# An antibody against a B3-like domain, one side chain after another

An arginine projected from a loop of the target into a cluster of antibody glutamates, right where the heavy and light chains met. That target was a bacterial protein containing the C-terminal B3-like DNA-binding domain of the type II restriction endonuclease NgoFVII, and the binder was an antibody Fv.

Target sequence: MAELTLLTANGRMHSTGGLNWGSNALNHTRPYDSYIPIHIGFIRANPGLIDRKPPVQRILYFHWDDGTVMEVLFEGDGPDGYPKQIASAHHKDILGKYLRNRLGLPLNRRIEMADLISYGRTTVTIERIDALNYNVDFSV

Starting antibody: VH: QVQLQQSGAELMKPGASVKISCKSTGYTFTSDVVEWIKQRPGHGLEWIGEIIPALNETNYNEKFKGKATFTADTSSNTAYMQLSSLTFEDSAVYYCARIPENDWDEDSYYWGQGTSVTVSS VL: DIVMTQSPSSLSASLGGRVTITCKASQDIHKLVGWYQHRPGKGPRLLIHYADALQPGIPSRFSGGGSGRDYSFNISNLEPEDIATYYCLQEALGPTFGGGTKLEIK

Backbone model:
């Protein structure tokens, strides 16, 4: 089991990425589009938790602590063939709406550091079940 | 290797205003955060605030509200900080910084070289 | 504002030695603290984020730890290039720096 941050590599709230990816329409995003970053430090600290990207993109499954099962993609081109981020498959705002609802926040506003601190965590706990399935815990 | 170029030193009188520029070179100015930091001689560092240039959204340290004003011009890859109603306590070196949001696109932090502002009568 | 009380304000240590710098926050900051190195004539450099996570390319002789309000930063096997002022920075609510620690090596 490992702690996967929702924050930037420097421990900060994203400006126009991560949970606030949809806040910048200039990046051709929809409102609430979100991703969870996969930092190189996380990959290096947790060998075998994240695979290199396969030649054909593959749908993975997040089994959330509340019983929600979400289709996700490990996407983006990181060093050594690793993905850079996790986004919901089909529509990137599925993850964003889900996390905003868990935080108890109105949709369509920027998420601030204070929102995560008030909720009680800035990470998700992730555990690999098998090649396609992960347990993910966002409870406090 | 410097990737943020700040404007030169400024000698200012009390009560005046000064505008410091921070130009990104060799890197396309994007939706990343530009931060501003103050260093007075004999004092530590103070975070002044930040701007998201693509959104023209700002966040100020409460201590600097009314003192500092951030703007940006994305077409010229330049961020600006204006300091108003200058006093001797505004005499400092001011840094702009772009701090990467991820570790997969950037190998290092980018800091400007600093801009010295001296306020004297 | 969250106040970061950094100790000590200055240190003198021998080459190859070990130093410890502490920061105490005025409230729980949930490990949202970074440690910066500021050498004269250069911009600050981030060494550690999230209390204990080394930045890429930073030697393992730098380390950090802590939780809640109490955080520490350690340098072992001190080298001449470690002469600098070190700062903690909390990023939980409106970022604030600690007062800094000036390190000298003798």
């Amino acid at each position: 089991m490992a702690e996967l941050t929702l924050l930037t590599a420097n421990g900060r709230m994203h400006s126009t990425g991560g949970l606030n990816w949809g806040s910048n329409a200039l990046n051709h995003t929809r409102p609430y589009d979100s991703y969870i970053p996969i930092h190189i430090g996380f990959i290096r600290a947790n060998p075998g938790l994240i695979d290199r990207k396969p030649p054909v993109q593959r749908i993975l499954y997040f089994h959330w602590d509340d019983g929600t099962v979400m289709e996700v993609l490990f996407e983006g081109d990181g060093p050594d063939g690793y993905p850079k981020q996790i986004a919901s498959a089909h529509h990137k705002d599925i993850l964003g709406k889900y996390l905003r609802n868990r935080l108890g926040l109105p949709l369509n506003r920027r998420i601030e550091m204070a929102d995560l601190i008030s909720y009680g965590r800035t990470t998700v706990t992730i555990e690999r079940i098998d090649a396609l399935n992960y347990n993910v815990d966002f409870s406090v | 290797q410097v990737q943020l170029q700040q404007s030169g030193a400024e000698l200012m009188k009390p009560g005046a205003s000064v505008k410091i520029s921070c130009k990104s070179t060799g890197y396309t100015f994007t939706s990343d955060v530009v931060e501003w930091i103050k260093q007075r001689p004999g004092h530590g560092l103070e975070w002044i605030g930040e701007i998201i240039p693509a959104l023209n959204e700002t966040n100020y340290n409460e201590k600097f509200k009314g003192k500092a004003t951030f703007t940006a011009d994305t077409s010229s890859n330049t961020a600006y900080m204006q300091l108003s109603s200058l006093t001797f306590e505004d005499s400092a070196v001011y840094y702009c910084a772009r701090i990467p949001e991820n570790d997969w696109d950037e190998d290092s932090y980018y800091w400007g070289q600093g801009t010295s502002v001296t306020v004297s009568s | 504002d969250i106040v970061m009380t950094q100790s000590p304000s200055s240190l003198s240590a021998s080459l190859g030695g070990r130093v410890t710098i502490t920061c105490k926050a005025s409230q729980d900051i949930h490990k949202l603290v970074g440690w910066y190195q500021h050498r004269p004539g250069k911009g600050p450099r981030l060494l550690i984020h999230y209390a204990d996570a080394l930045q890429p390319g930073i030697p393992s002789r730098f380390s950090g730890g802590g939780s809640g309000r109490d955080y520490s930063f350690n340098i072992s096997n001190l080298e001449p290039e470690d002469i600098a002022t070190y700062y903690c920075l909390q990023e939980a609510l409106g970022p604030t720096f600690g007062g800094g620690t000036k390190l000298e090596i003798k």

The structures and every shift in binding described here were predicted by computation, and none was checked by experiment. Numbering runs sequentially along each chain. Antibody residues are marked heavy-chain or light-chain, and all others belong to the target.

## Around Arg12 and CDR-L3

Round 1 combined heavy-chain D105S with light-chain E91I, and the result was predicted to bind better. Light-chain Glu91 had formed a salt bridge with the target's arginine, Arg12, and isoleucine still lay against it without the charge. In CDR-H3, the serine gave up the aspartate's salt bridge to Lys84 and found no lasting partner.

Heavy-chain Asp103 gained hydrogen bonds to His14 and Tyr35, while heavy-chain Glu50 lost its bridge to Arg12. Burying charges costs them their surrounding water, so the lost pairs may have been worth less than they looked. Both changes entered the working design, the best version so far, with the credit shared.

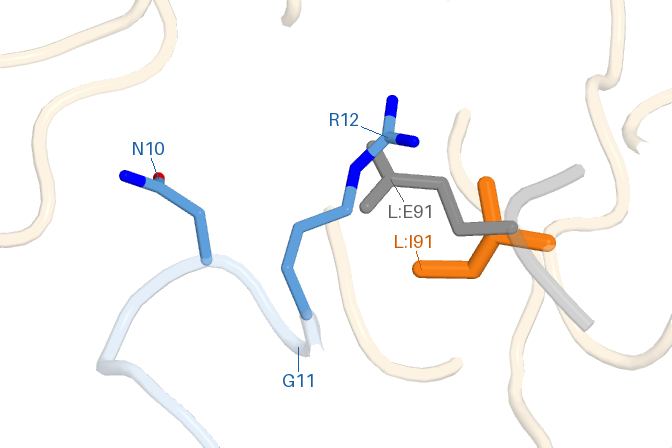
Light-chain E91I beside target Asn10, Gly11 and Arg12, with the old side chain in gray, the new one in orange and the target's residues in blue. The close-ups each come from a single predicted structure, whose polar contacts are dashed; the text counts only contacts that most of the models share.

Round 2 tried heavy-chain I52S and light-chain L93F, which left predicted binding about the same. The CDR-H2 isoleucine had rested on Ser15, which the smaller serine only grazed. The phenylalanine lost the leucine's packing against the helix residues Ala114 and Ile117. New hydrogen bonds from heavy-chain Glu101 to Thr16 may have offset those losses. Neither change was kept.

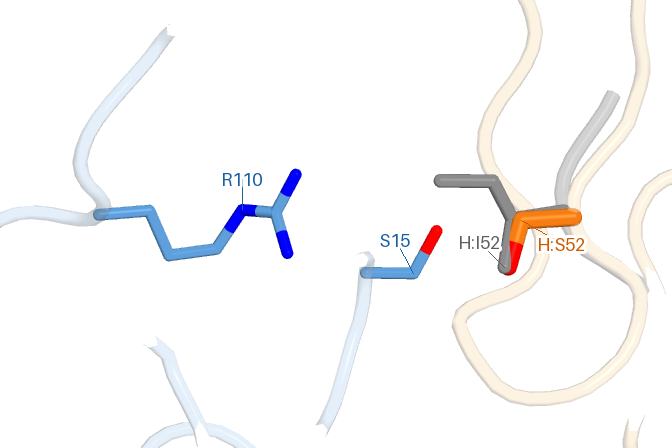
Heavy-chain I52S with target Ser15 and Arg110.

In round 3, light-chain I91E and A92L were predicted to make binding far worse. The isoleucine had touched Arg12, and the alanine had touched Ile117. The variant could not be placed reliably on the target, so its contacts were unknown. Restoring the glutamate undid part of round 1, and leucine may have crowded the helix, but the effects could not be separated. The working design stood.

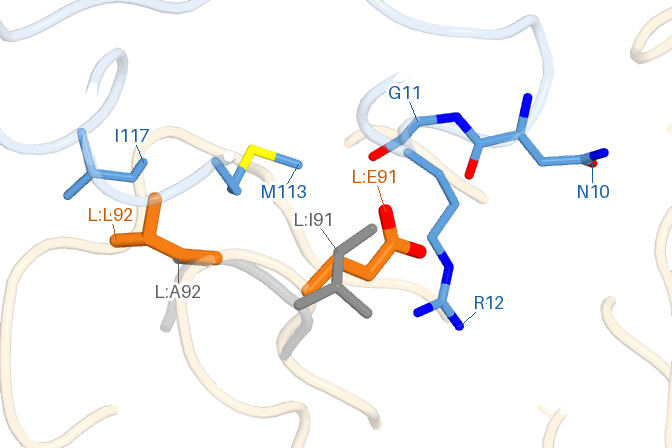
Light-chain I91E and A92L laid onto the working design's pose, near target Asn10, Arg12, Met113 and Ile117.

## CDR-H3 between Ala9 and Ile40

Round 4 introduced heavy-chain N102K and E106P, a pair predicted to stabilize the complex greatly. The asparagine had made no consistent contact, whereas the lysine formed a backbone-to-backbone hydrogen bond with Ala9. The proline traded the glutamate's salt bridge to Arg44 for packing against that same alanine.

Elsewhere, heavy-chain Trp104 gained a backbone bond with Ile40 and heavy-chain Glu50 recovered its bridge to Arg12, though heavy-chain Ser31 and Pro100 lost their backbone bonds to Ser15 and Asn10. Proline restricts a loop's motion, so one plausible reading is that CDR-H3 settled into a shape that better matched the target's main chain. Neither change was tested alone, and both joined the working design.

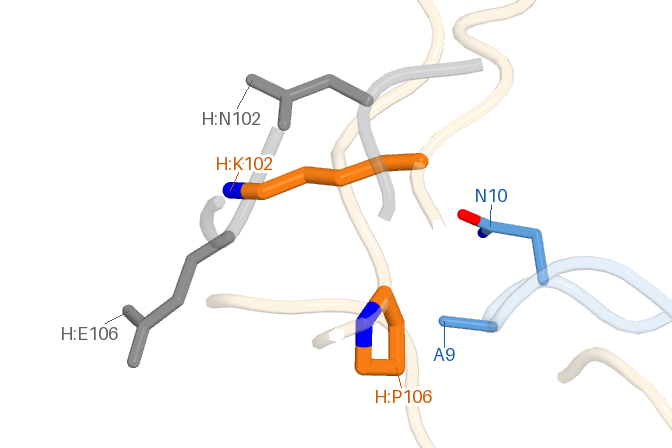
Heavy-chain N102K and E106P beside target Ala9 and Asn10, with the old binder laid onto the new pose.

Heavy-chain S31R and S105E, in round 5, were expected to make little difference. The CDR-H1 serine had been disengaged, and arginine merely brushed Ser15 and Thr16. The glutamate skimmed Ala9 and Ile40 just as the serine before it had. These positions seemed peripheral enough to accept the new charges without using them, and both serines stayed.

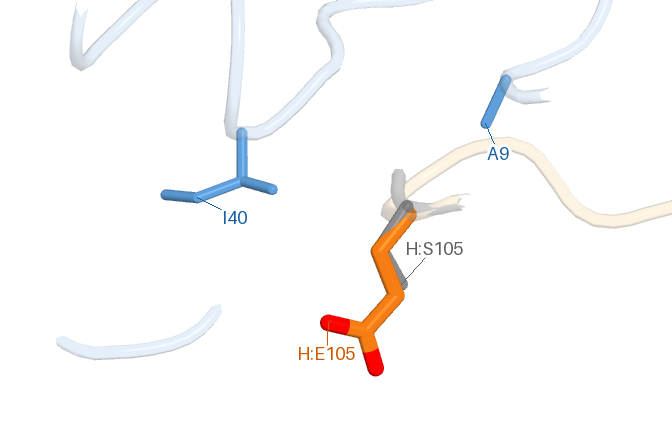
Heavy-chain S105E next to target Ala9 and Ile40.

Round 6 paired heavy-chain W104F with light-chain G94Q, and predicted binding was essentially unchanged. Phenylalanine preserved the tryptophan's backbone bond with Ile40 and its contact with Lys84, and also nestled against Ile40, Ile43, Gly78 and Pro79. The glutamine, like the glycine, did not engage the target. A longer list of neighbors did not amount to a better design, so the pair was set aside.

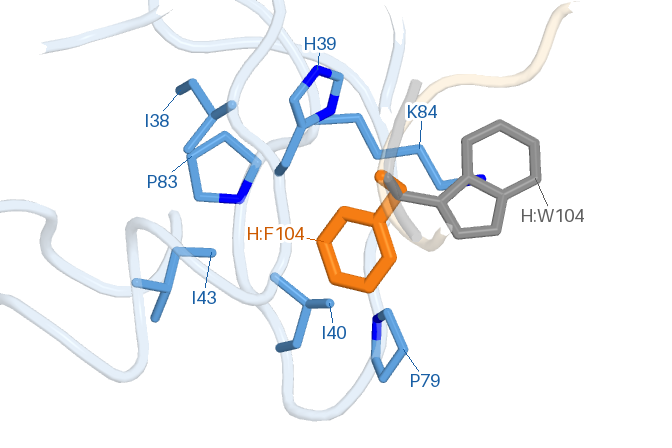
Heavy-chain W104F among target His39, Ile40, Ile43, Pro79 and Lys84.

Round 7 made the heavy-chain changes D103R and S105R, which were expected to hurt badly. The aspartate had hydrogen-bonded to Tyr35, lain against Tyr35 and Pro37, and reached His39 through its backbone, while the serine had hardly met the target. No trustworthy arrangement emerged for the variant. Long, positive side chains may have been a poor match for a region near Lys84 that had housed a short acid. Both were discarded.

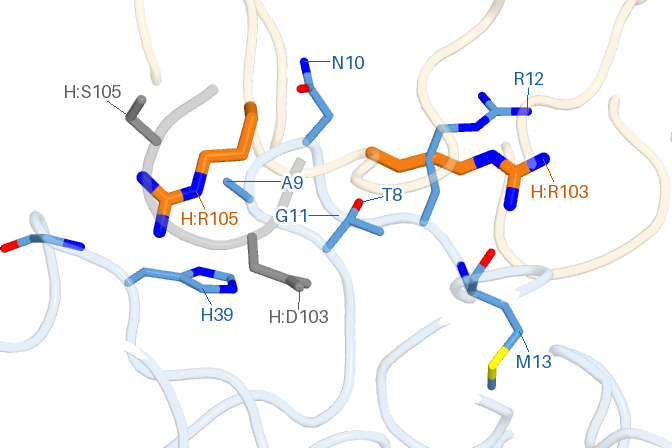
Heavy-chain D103R and S105R laid onto the working design's pose, with target Thr8 through Met13, His39 and Ile40.

With heavy-chain E101L and W104F, the round 8 variant was predicted to bind far worse. The glutamate had hydrogen-bonded to His14 and Ser15, which leucine's side chain cannot do, and the tryptophan had contacted Ile40 and Lys84. The new binding geometry was too uncertain to read. Because the phenylalanine had been tolerated in round 6, suspicion fell mainly on losing the glutamate. The working design was left alone.

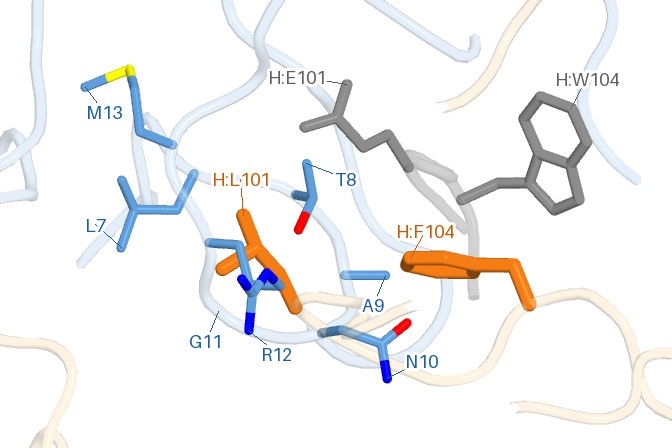
Heavy-chain E101L and W104F laid onto the working design's pose, along target Leu7 through Met13.

## The ends of CDR-H3 at Asn10 and Arg12

Round 9 brought heavy-chain I99E and light-chain L93F, together predicted to destabilize the complex severely. Where isoleucine had simply leaned on Arg12, glutamate added a salt bridge to it and a hydrogen bond to Asn10. However, heavy-chain Glu50 lost its own bridge to Arg12, and heavy-chain Lys102 lost its backbone bond with Ala9.

The phenylalanine let go of Ala114 and Ile117, as it had in the neutral round 2. That made the glutamate the likelier cause, perhaps because it put another acid beside an arginine already supplied with partners. Neither change was adopted.

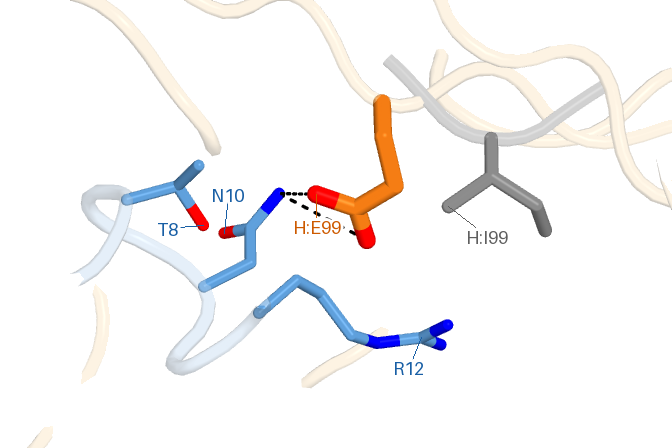
Heavy-chain I99E with target Thr8, Asn10 and Arg12.

In round 10, heavy-chain I99L and Y109W were expected to hurt binding greatly. Leucine kept the isoleucine's contact with Arg12 and also touched Asn10. Tryptophan lay against Arg12, whereas the tyrosine had lain against Asn10. Farther off, heavy-chain Leu55 slipped away from Asn24. These modest shifts did not explain so large a drop, and the original residues remained.

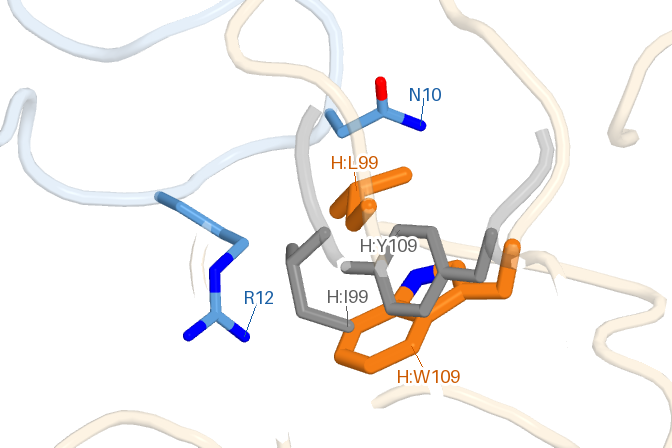
Heavy-chain I99L and Y109W beside target Asn10 and Arg12.

## The CDR-H2 and light-chain flanks

Round 11 tested heavy-chain L55Y and D107L, and the variant was predicted to bind much worse. The CDR-H2 leucine had sat against Thr16, Asn24 and Arg110. Tyrosine kept Thr16 and Asn24, even hydrogen-bonding to the latter, but lost Arg110. At heavy-chain position 107, the backbone bond to Asn10 survived the swap. The contacts left the cause unclear, though the ring's bulk or a role for the aspartate in shaping CDR-H3 could have mattered. The pair was dropped.

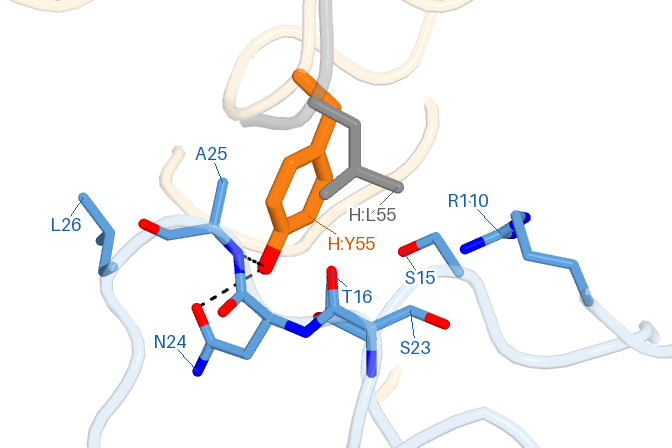
Heavy-chain L55Y near target Thr16, Asn24 and Arg110.

Round 12 put heavy-chain L55Y with light-chain L32P, a combination predicted to destabilize the complex sharply. The light-chain leucine had covered Met113, and the heavy-chain one had occupied the patch around Asn24. The variant had no dependable placement to compare. Proline may have distorted CDR-L1, although the tyrosine, shared with round 11, was also suspect. Neither was carried forward.

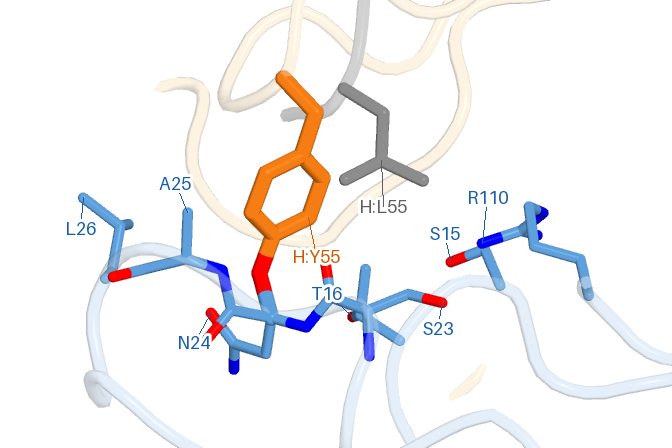
Heavy-chain L55Y with target Ser15, Thr16, Ser23 through Leu26, and Arg110.

Light-chain H30V and I91D followed in round 13 and were expected to hurt a great deal. The histidine had rested on Ile117, while the isoleucine by now made only glancing contact with Gly11, Arg12 and Met113. Where the replacements sat could not be established. The result fitted the hint from rounds 1 and 3 that an acid was unwelcome at light-chain position 91, but the valine may also have contributed. The working design stayed as it was.

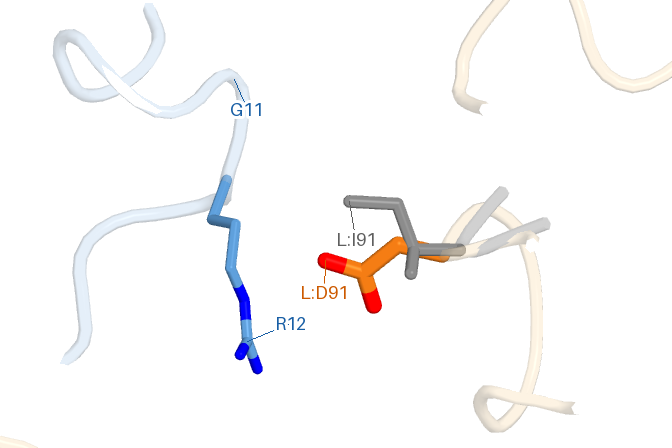
Light-chain I91D beside target Gly11 and Arg12.

## The acids facing Arg12, Ser15 and Tyr35

In round 14, the antibody carrying heavy-chain E35R and E101D was predicted to bind far worse. The first change replaced a salt bridge to Arg12 with a positive charge close to that arginine. The second was gentler: aspartate still touched His14 and bonded to Ser15, losing the hydrogen bond to His14 but gaining one to the backbone of Thr16. Charge repulsion was the more obvious explanation, though it was not isolated. Both glutamates were retained.

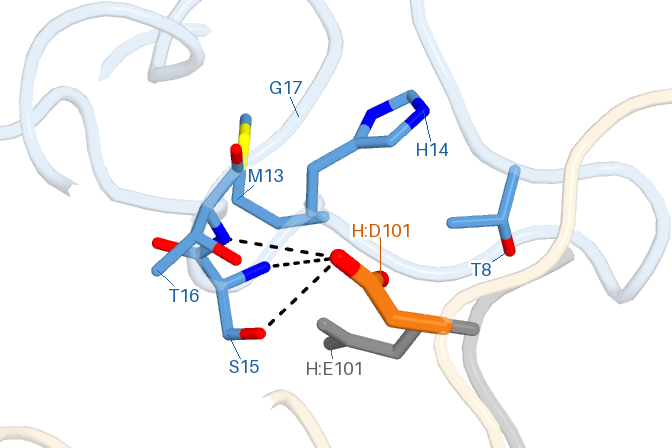
Heavy-chain E101D with target Thr8 and Met13 through Gly17.

Round 15 combined heavy-chain D103E with light-chain I91L, which were predicted to destabilize the complex greatly. Though only one carbon longer, glutamate lost the aspartate's hydrogen bonds to Tyr35 and His39 and sat loosely among its neighbors. Leucine pressed more closely on Arg12 than isoleucine had. Meanwhile, heavy-chain Glu50 lost its bridge to Arg12 and heavy-chain Lys102 its bond with Ala9. With the charges unchanged, side-chain shape probably mattered at one or both positions. Neither change was kept.

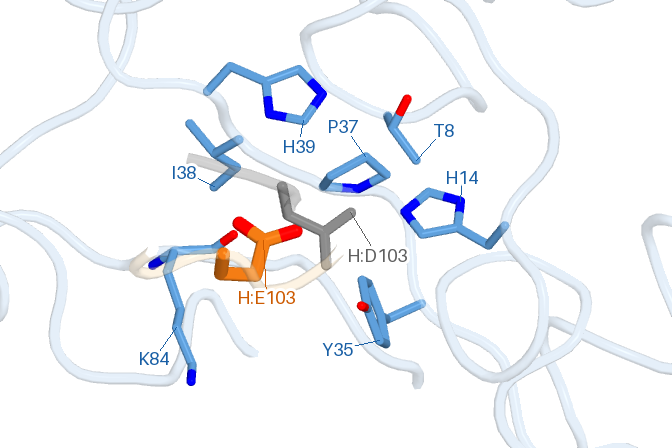
Heavy-chain D103E among target His14, Tyr35, Pro37, His39 and Lys84.

## The interface as a whole

The best design overall was the one from round 4, carrying heavy-chain N102K, D105S and E106P along with light-chain E91I. It was predicted to bind far better than the starting antibody, and its interface was modelled with confidence.

Final antibody: VH: QVQLQQSGAELMKPGASVKISCKSTGYTFTSDVVEWIKQRPGHGLEWIGEIIPALNETNYNEKFKGKATFTADTSSNTAYMQLSSLTFEDSAVYYCARIPEKDWSPDSYYWGQGTSVTVSS VL: DIVMTQSPSSLSASLGGRVTITCKASQDIHKLVGWYQHRPGKGPRLLIHYADALQPGIPSRFSGGGSGRDYSFNISNLEPEDIATYYCLQIALGPTFGGGTKLEIK

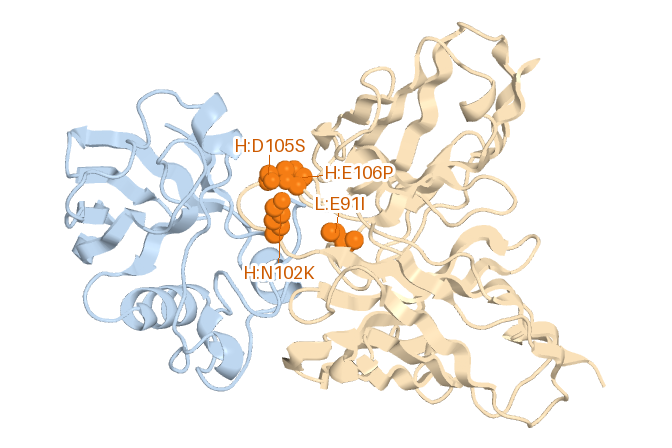
The whole final complex, with the target in pale blue, the binder in pale orange and the side chains that differ from the start as orange spheres.

The predictions favored acids in particular places: heavy-chain Glu35 and Glu50 at Arg12, heavy-chain Glu101 at His14 and Ser15, and the short heavy-chain Asp103 at Tyr35. Heavy-chain Glu57 also paired with Arg110, though it was never varied. Beside Arg12, the preferred design had isoleucine at heavy-chain position 99 and light-chain position 91.

They also favored a CDR-H3 that met the target backbone to backbone, with heavy-chain Lys102 bonded to Ala9, heavy-chain Pro106 packed alongside, and an aromatic residue, either tryptophan or phenylalanine, at heavy-chain position 104 by Ile40. On the flanks, heavy-chain Leu55 and light-chain Leu32 supplied nonpolar contact with Asn24 and Met113, respectively. Heavy-chain positions 31 and 52 and light-chain position 94 appeared more forgiving.

Since the changes came in pairs, the warnings remain inferences. The predictions argued against a positive charge or extra acids beside Arg12, arginines at heavy-chain positions 103 and 105 together, a nonpolar side chain at heavy-chain position 101, and tyrosine at heavy-chain position 55. Even swaps that looked conservative were poorly tolerated in the pairs tried around Arg12 and Tyr35, where the target appeared to select for shape as well as charge.